# Side-chain swaps in a nanobody against a RidA family protein

The target is a bacterial RidA family protein: MSRQNIGKIRSGSGGQSLPFSPAVRAGDFVYVSGQTAMNDQGEIESGGIEFQSHKVFEIIKNILEIAGCKMEDVIKVNVWLDDTRDFAGFNSVFIKHFPKNPPARSTVQSKLVVDAKIEADVVAYKQLS

The starting nanobody, numbered sequentially along its chain, is: DVQLVESGGGLVQAGGSLRLSCAASGFLSSAKMLYWGRQAPGKGREWVSFIRVSDGIIAYASSVKGRFTISRDNAKNTLYLQMNNLKPEDTALYYCAKWTIDEDQQLHTSWGQGTQVTVSS

Predicted complex (target, then binder):
Amino acid sequence: MSRQNIGKIRSGSGGQSLPFSPAVRAGDFVYVSGQTAMNDQGEIESGGIEFQSHKVFEIIKNILEIAGCKMEDVIKVNVWLDDTRDFAGFNSVFIKHFPKNPPARSTVQSKLVVDAKIEADVVAYKQLS
Amino acid sequence: DVQLVESGGGLVQAGGSLRLSCAASGFLSSAKMLYWGRQAPGKGREWVSFIRVSDGIIAYASSVKGRFTISRDNAKNTLYLQMNNLKPEDTALYYCAKWTIDEDQQLHTSWGQGTQVTVSS
């Protein structure tokens, strides 16, 4: 089987199953759904871009580990920032999570569908042995 | 089941110092992030400082940088916040929090009840 859903589907704030997987594996590639710093109570805690960015990448790291991948297997990151003034603060966190051989990246300003400062997703590549 | 209990708050004059402690009944090593937050009367919660557990990276809110220091003692399962050069605007209920991702990938934030810090002018 070359396609596999990764991780347990989460519940939304109303207790209903969300209509997307945490990640999907397609052969050697793993596609992680967009993540925000939202907790299981549906809250984004009051915190600056550094706080939220660290949470987002810890969530992504956890999902990748379920798929048998590490952060160094990430080849592409997409980032949506609510405020362009947060770009420098976001970069200071990004470097901590991708210190060597950084992935390709797209970073854009966009209003998010939740009250968050950042959303990000990744694509990882790890050849199956 | 984790309980977080803050202590060390009180009344202090501006320019003074306090050290807050957060004792945990569960494993702090299971956390992804440990942090202090505060809530002033009539205002929302704001983060103050955090430690990322995996690599020990520390960050501070701009309003407290240079005055506050977060630390932890793994042997005592305790998180600390050293607060120096306190200002009246630092008056708030201070709470510690533990952010985790459980084995079912559920995201959890556990908060303590908080300890009151009042800074008089």
């Amino acid at each position: 089987m070359s396609r596999q859903n990764i991780g347990k589907i989460r519940s939304g704030s109303g207790g209903q199953s969300l209509p997307f997987s945490p990640a999907v594996r397609a052969g050697d590639f793993v596609y992680v759904s967009g993540q925000t710093a939202m907790n299981d109570q549906g809250e984004i805690e009051s915190g600056g871009i550094e706080f939220q960015s660290h949470k987002v990448f810890e969530i992504i790291k956890n999902i990748l580990e379920i798929a048998g991948c590490k952060m160094e297997d990430v080849i592409k990151v997409n980032v949506w920032l609510d405020d362009t003034r947060d770009f420098a603060g976001f970069n200071s966190v990004f470097i901590k999570h991708f210190p060597k051989n950084p992935p390709a990246r797209s970073t854009v300003q966009s209003k998010l569908v939740v009250d968050a400062k950042i959303e990000a997703d990744v694509v990882a590549y790890k050849q199956l042995s | 089941d984790v309980q977080l209990v803050e202590s060390g708050g009180g009344l202090v004059q501006a320019g003074g110092s306090l050290r807050l402690s957060c004792a945990a009944s569960g494993f702090l090593s299971s956390a992804k992030m440990l942090y202090w937050g505060r809530q002033a009367p009539g205002k929302g919660r704001e983060w103050v400082s955090f430690i990322r557990v995996s690599d020990g990276i520390i960050a501070y809110a701009s309003s407290v940088k240079g005055r506050f220091t977060i630390s932890r003692d793994n042997a005592k399962n305790t998180l600390y916040l050293q607060m120096n050069n306190l200002k009246p605007e630092d008056t708030a209920l201070y709470y510690c929090a533990k952010w985790t991702i459980d084995e079912d990938q559920q995201l959890h934030t556990s908060w303590g009840q908080g300890t009151q810090v009042t800074v008089s002018s």

Every structure and every shift in binding described here is computed, not measured.

## CDR2 and the edge of CDR3

The first variant changes the binder's phenylalanine 50 to threonine. In the starting design, this CDR2 ring rests against Phe51 and His54 on a target helix. With the swap, the binder is predicted to bind far less avidly, so the start remains the current lead. The variant has no reliable pose to inspect, but a small polar side chain probably cannot cover those two target rings.

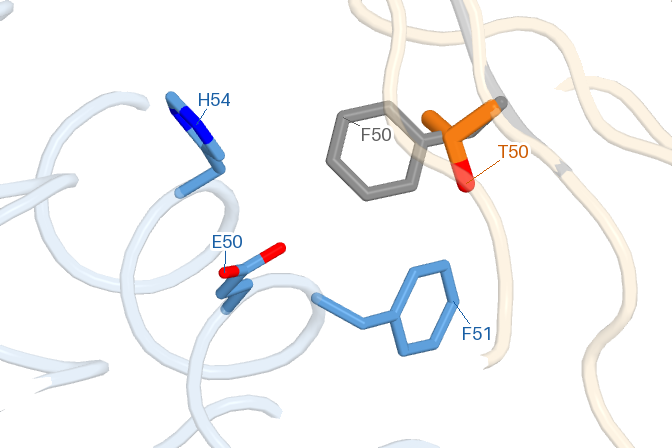
Phenylalanine 50 (gray) to threonine (orange), laid onto the earlier design's pose, with target Glu50, Phe51 and His54 in blue. These views use one predicted model apiece and draw its polar contacts as dashes; only those that persist from model to model count as bonds in the text.

Next comes threonine 109 to lysine, in CDR3. The threonine only grazes the target's Asn39, Asp40, Glu45 and Lys55. The swap is expected to make the binder far less potent at binding, and it is dropped. No dependable pose emerges. Although two acidic target residues lie nearby, a long lysine may be crowded here or repelled by the target's Lys55.

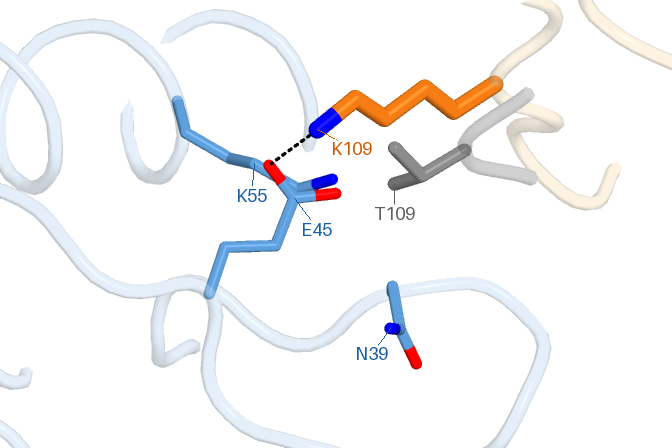
Threonine 109 to lysine, with target Asn39, Glu45 and Lys55.

Back in CDR2, a variant changes phenylalanine 50 to valine, again replacing the ring that meets the target's Phe51 and His54. The predicted outcome is a decline in binding, so the phenylalanine stays. This pose is also uncertain. Valine has roughly threonine's shape without its hydroxyl, which could explain the milder loss, but it may still be too short to reach the target's rings.

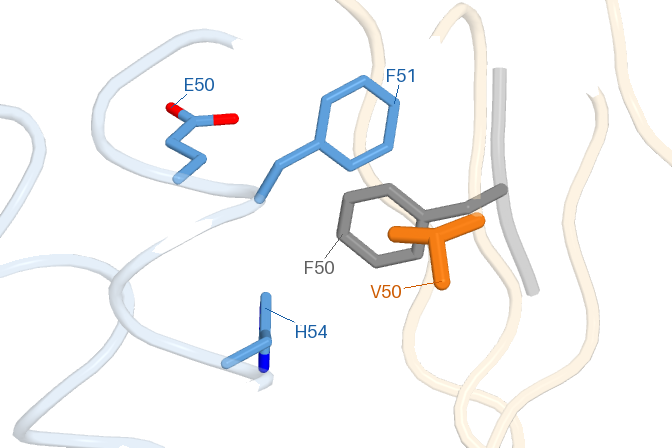
Phenylalanine 50 to valine, with target Glu50, Phe51 and His54.

## The target's N-terminal loop and Glu58

In CDR3, the next swap is glutamine 105 to alanine. The glutamine lies against the target's Gly7 and Ile66 and hydrogen-bonds to the backbone of its Lys8. With alanine, the prediction is that the binder may well bind more avidly, and this variant becomes the current lead.

Ala105 nestles against the target's Pro22, and its backbone hydrogen-bonds to the target's Arg10. In CDR1, Lys32 gains a hydrogen bond to target Asn62, while Met33 trades contact with target Phe51 and His54 for Glu58. A smaller residue plausibly lets CDR3 settle more comfortably against the target's N-terminal loop.

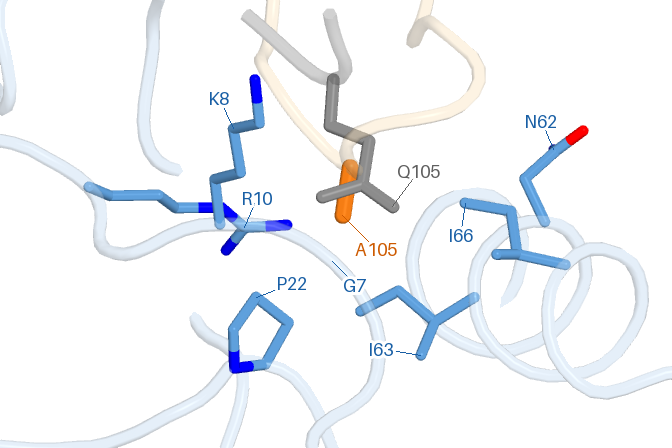
Glutamine 105 to alanine, with target residues including Gly7, Lys8, Arg10, Pro22 and Ile66.

On that background, CDR2 takes the swap arginine 52 to leucine. The arginine leans on the target's Glu58, forms a salt bridge with it and hydrogen-bonds to the target's His97. The swap is predicted to render the binder more potent at binding, and Leu52 joins Ala105 in the current lead.

The leucine sits against the target's His54. Both polar links are gone, and the binder's Asp55 now lies close to the like-charged Glu58, so the contacts alone do not explain the gain. Perhaps a compact nonpolar residue is cheaper to bury here than arginine, which must shed water and give up flexibility.

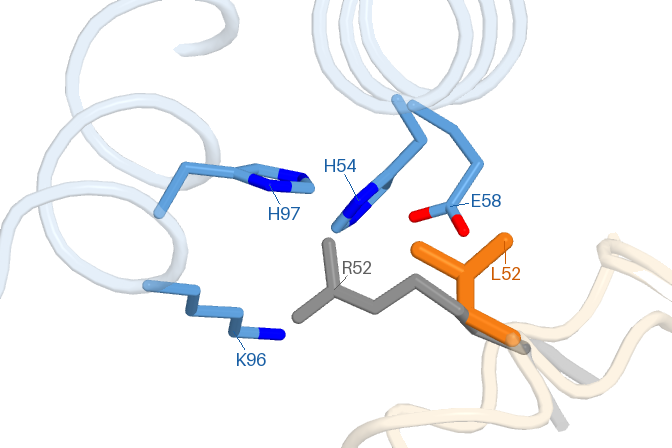
Arginine 52 to leucine, with target His54, Glu58, Lys96 and His97.

## Along the CDR3 loop

The next change is aspartate 102 to tryptophan, at a binder position that merely brushes the target's Ile66. The computed outcome is a steep decline in binding, and the swap is set aside.

Trp102 hardly reaches the target either, just skimming Asn62. Some contacts appear elsewhere, but the salt bridge from binder Asp104 to target Lys8 disappears, as does the hydrogen bond from binder Ser54 to target Lys61. The effect may be indirect, with the aspartate supporting a loop shape that tryptophan disturbs.

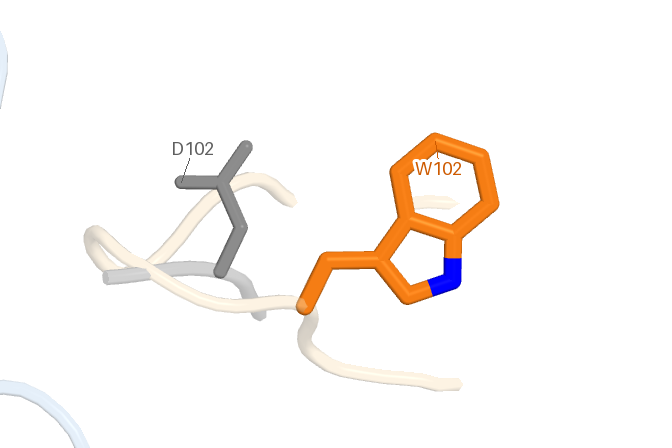
Aspartate 102 to tryptophan, with no target residue near enough to be drawn.

One position along, a variant changes glutamate 103 to serine. This residue also has only glancing contact with the target's Ile66. With serine, the binder is expected to bind much as before, and the current lead stands. Ser103 is similarly peripheral, which suggests that the charge here contributes little.

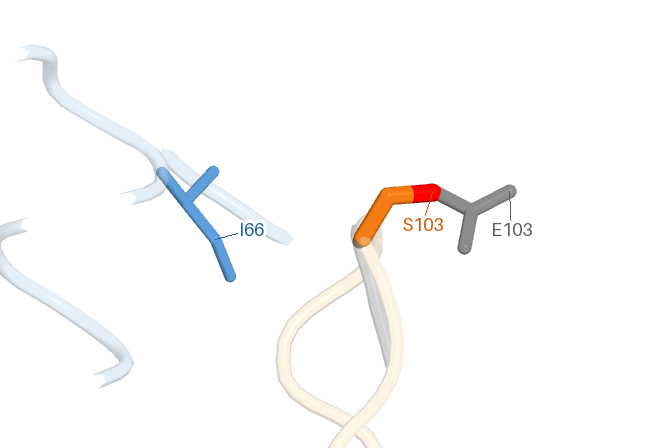
Glutamate 103 to serine, with target Ile66.

Leucine 107 to histidine alters a more enclosed binder residue, which touches the target's Arg10, Met38, Asn39, Asp40 and Ile59. The modelled binder comes out about equally potent at binding, so leucine is retained.

His107 keeps contact with target Met38, Asn39 and Ile59, adds Ala37 and hydrogen-bonds to the Met38 backbone. Meanwhile, the binder's Lys32 and Ser54 lose their hydrogen bonds to the target. The gains and losses may simply cancel.

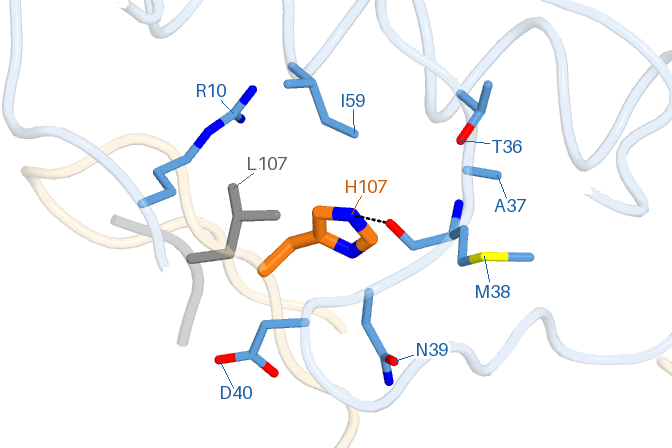
Leucine 107 to histidine, with target residues including Arg10, Ala37, Met38, Asn39, Asp40 and Ile59.

## Around the target's Lys61 and Asn62

In CDR1, lysine 32 to alanine removes a side chain that lies against the target's Asn62 and hydrogen-bonds to it. The predicted outcome is essentially no change, and the current lead keeps its lysine. Ala32 makes only faint contact with target Glu58 and Asn62. The lost bond was probably worth little, as is common where water can take a partner's place.

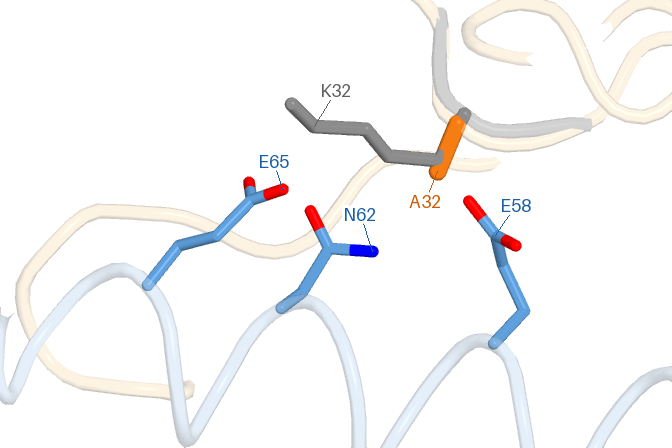
Lysine 32 to alanine, with target Glu58, Asn62 and Glu65.

The following variant changes aspartate 55 to tyrosine in CDR2. The aspartate forms a salt bridge with the target's Lys61 but also sits near the negative charge of its Glu58. With tyrosine, predicted binding stays about where it was, and the swap is not carried forward. The new ring rests on target Lys61 and His97. Added packing and relief from repulsion may offset the missing salt bridge.

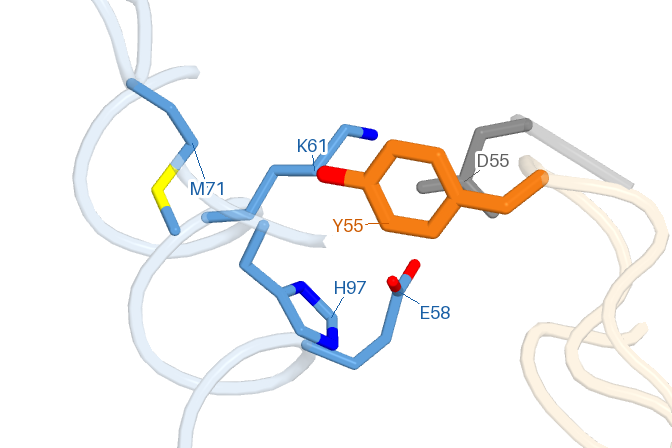
Aspartate 55 to tyrosine, with target Glu58, Lys61, Met71 and His97.

In CDR3, alanine 105 to tryptophan replaces the residue that touches the target's Pro22 and bonds through its backbone to the target's Arg10. The swap is expected to leave the binder less potent at binding, so alanine stays.

Trp105 spreads across target Arg10, Asn62, Ile63 and Ile66, but its binder neighbors Asp104 and Gln106 both lose hydrogen bonds to the backbone of target Lys8. The bulky ring seems to gain its contacts by pushing the loop out of position.

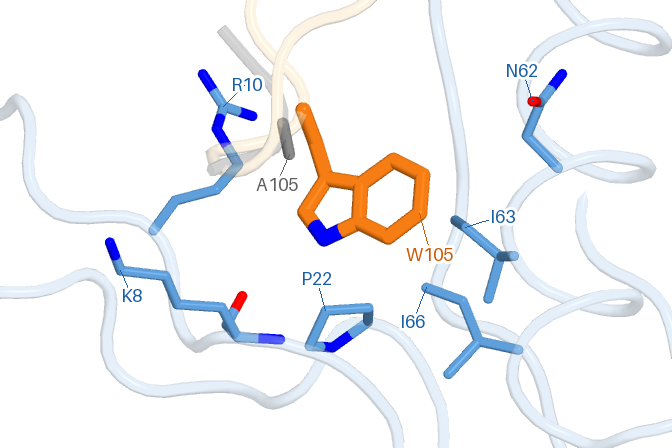
Alanine 105 to tryptophan, with the old binder laid onto the new pose beside target Lys8, Arg10, Pro22, Asn62, Ile63 and Ile66.

Another CDR3 change is isoleucine 101 to aspartate, where the isoleucine presses against the target's Asn62. The computed outcome is a large decline in binding, and the current lead is unchanged.

Asp101 still touches Asn62. However, the binder's Lys32 leaves that residue for a salt bridge with target Glu65, and Ala105 loses contact with target Pro22. A likely cost is placing a charge close to the target's nonpolar Ile59 and Ile63.

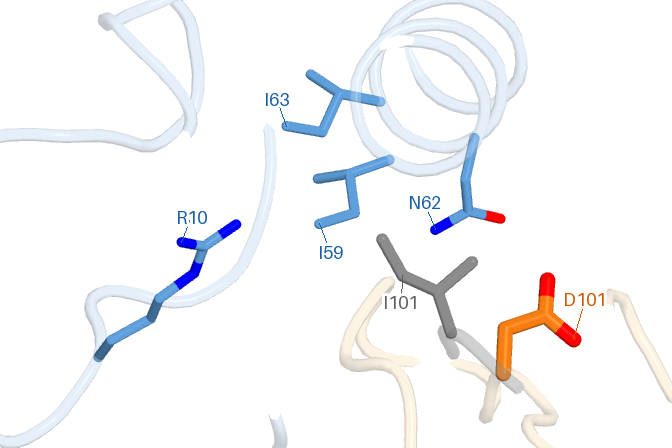
Isoleucine 101 to aspartate, with target Arg10, Ile59, Asn62 and Ile63.

## CDR2 against the target's helices

The next variant changes phenylalanine 50 to leucine, at the binder position facing the target's Phe51 and His54. With this swap, the binder is predicted to bind more avidly, and Leu50 enters the current lead.

Leucine keeps contact with both target rings. Hydrogen bonds also return between binder Tyr35 and target Glu45, and between the backbone of binder Arg45 and target Ser46, though binder Thr109 loses one to target Asp40. Leucine reaches farther than valine or threonine and is less bulky than phenylalanine, so it may fill the space while letting its neighbors settle.

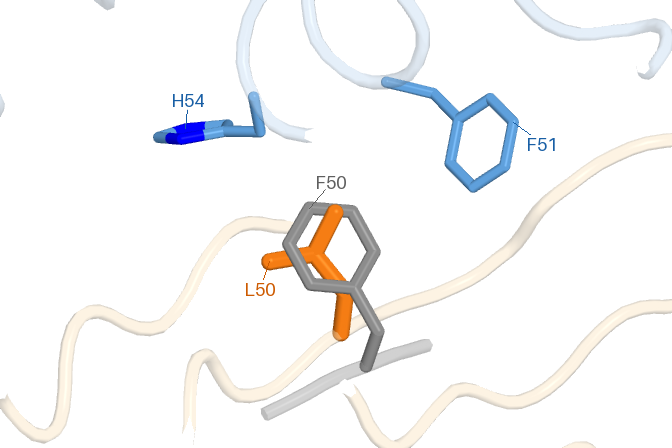
Phenylalanine 50 to leucine, with target Phe51 and His54.

Aspartate 55 to glycine removes the binder side chain that pairs with target Lys61 and lies near target Glu58. The swap leaves the modelled binder about equally potent at binding, and it is not kept. Gly55 scarcely reaches Lys61. As with tyrosine, an attraction and a repulsion vanish together, probably with little net effect.

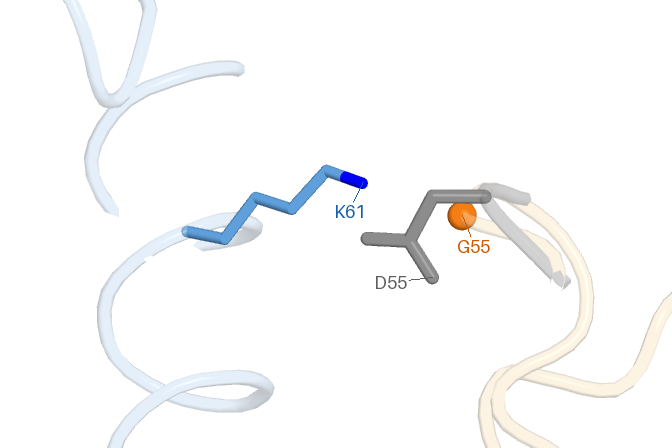
Aspartate 55 to glycine, with target Lys61.

Nearby, isoleucine 57 to leucine reshapes a binder residue that rests on the target's Lys96. The predicted outcome is no real change, so isoleucine remains. Leu57 keeps that contact and adds target His54, while binder Asp55 loses both its favorable and its unfavorable charge pairing. Either isomer appears to supply enough nonpolar surface.

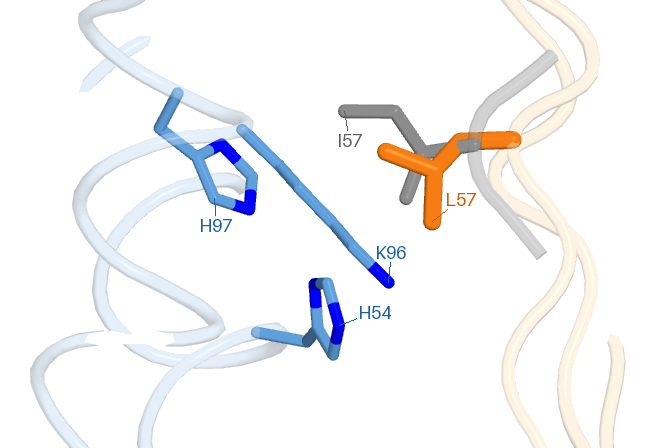
Isoleucine 57 to leucine, with target His54, Lys96 and His97.

## The target's acidic Asp40 and Glu58

In CDR3, a variant changes histidine 108 to lysine. In the current lead, the histidine only skims the target's Asp40. With lysine, the binder is expected to bind about as before, and the swap is left behind.

Lys108 also stays at the fringe of Asp40 and forms no salt bridge. Binder Thr109 gains hydrogen bonding to Asp40, while Leu107 loses contact with target Met38 and Asn39, possibly an even trade.

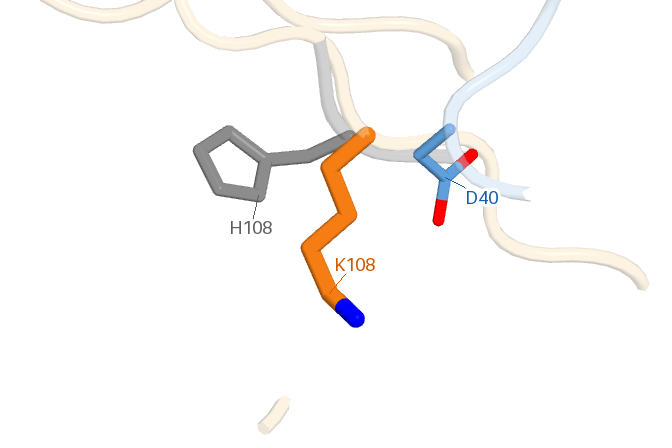
Histidine 108 to lysine, with target Asp40.

In CDR2, leucine 52 to arginine puts the starting residue back, now alongside Leu50. At this point the leucine at 52 lies against the target's Glu58. The swap is predicted to make the binder less potent at binding, so leucine is kept.

Arg52 again forms a salt bridge with target Glu58 and a hydrogen bond to target His97. The binder's Asp55 loses its salt bridge to target Lys61, and its Arg45 loses the backbone bond to target Ser46. Leucine is favored in both backgrounds, which suggests that arginine's polar links do not repay the cost of accommodating it.

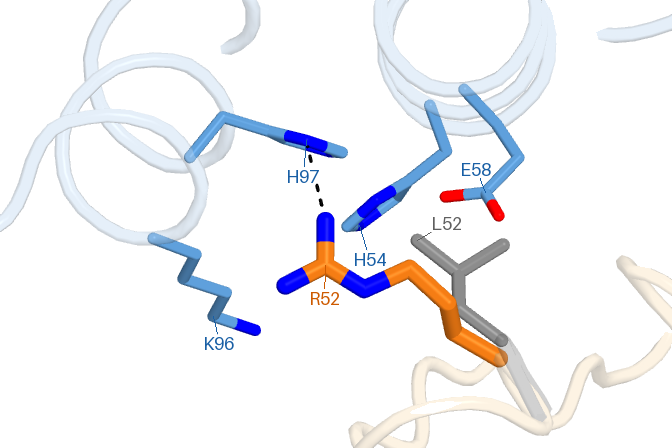
Leucine 52 to arginine, with target His54, Glu58, Lys96 and His97.

## The whole interface

The best design overall carries phenylalanine 50 to leucine, arginine 52 to leucine and glutamine 105 to alanine. It is predicted to bind far better than the start, with a confidently modelled interface.

Its sequence is: DVQLVESGGGLVQAGGSLRLSCAASGFLSSAKMLYWGRQAPGKGREWVSLILVSDGIIAYASSVKGRFTISRDNAKNTLYLQMNNLKPEDTALYYCAKWTIDEDAQLHTSWGQGTQVTVSS

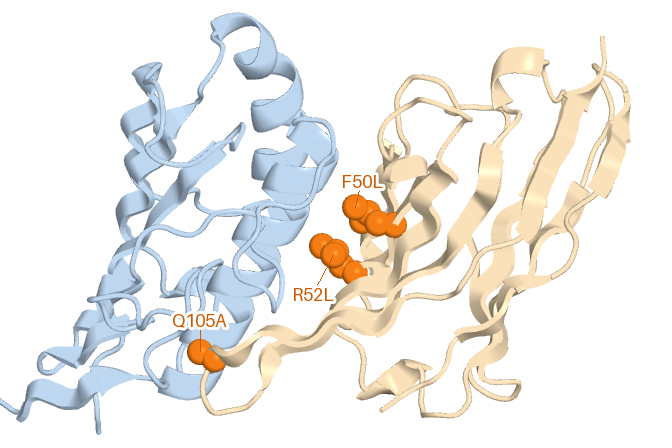
The whole final complex, with the target in pale blue, the binder in pale orange and the changed side chains Leu50, Leu52 and Ala105 as orange spheres.

The predictions favor a binder that covers the target helix running through Phe51, His54, Glu58 and Asn62 with mostly nonpolar side chains. Leucine is the best residue tried at binder positions 50 and 52, and isoleucine is much preferred to aspartate at 101. The binder's Met33, Tyr35, Trp47 and Trp99 also lie on this helix, although no variant tests them.

At the target's N-terminal loop, the predictions favor a small residue at binder position 105, which appears to leave room for hydrogen bonds to target Lys8 and Arg10. Position 107 accepts leucine or histidine against target Met38, Asn39 and Ile59. Binder positions 32, 55, 57, 103 and 108 tolerate the swaps tried without benefiting from them.

The choices to avoid in the binder are short, beta-branched residues at 50, arginine at 52, a negative charge at 101 and bulk at 105. Asp102 and Thr109 are also worth keeping: despite their limited contact with the target, tryptophan at 102 and lysine at 109 each bring a large predicted loss in binding.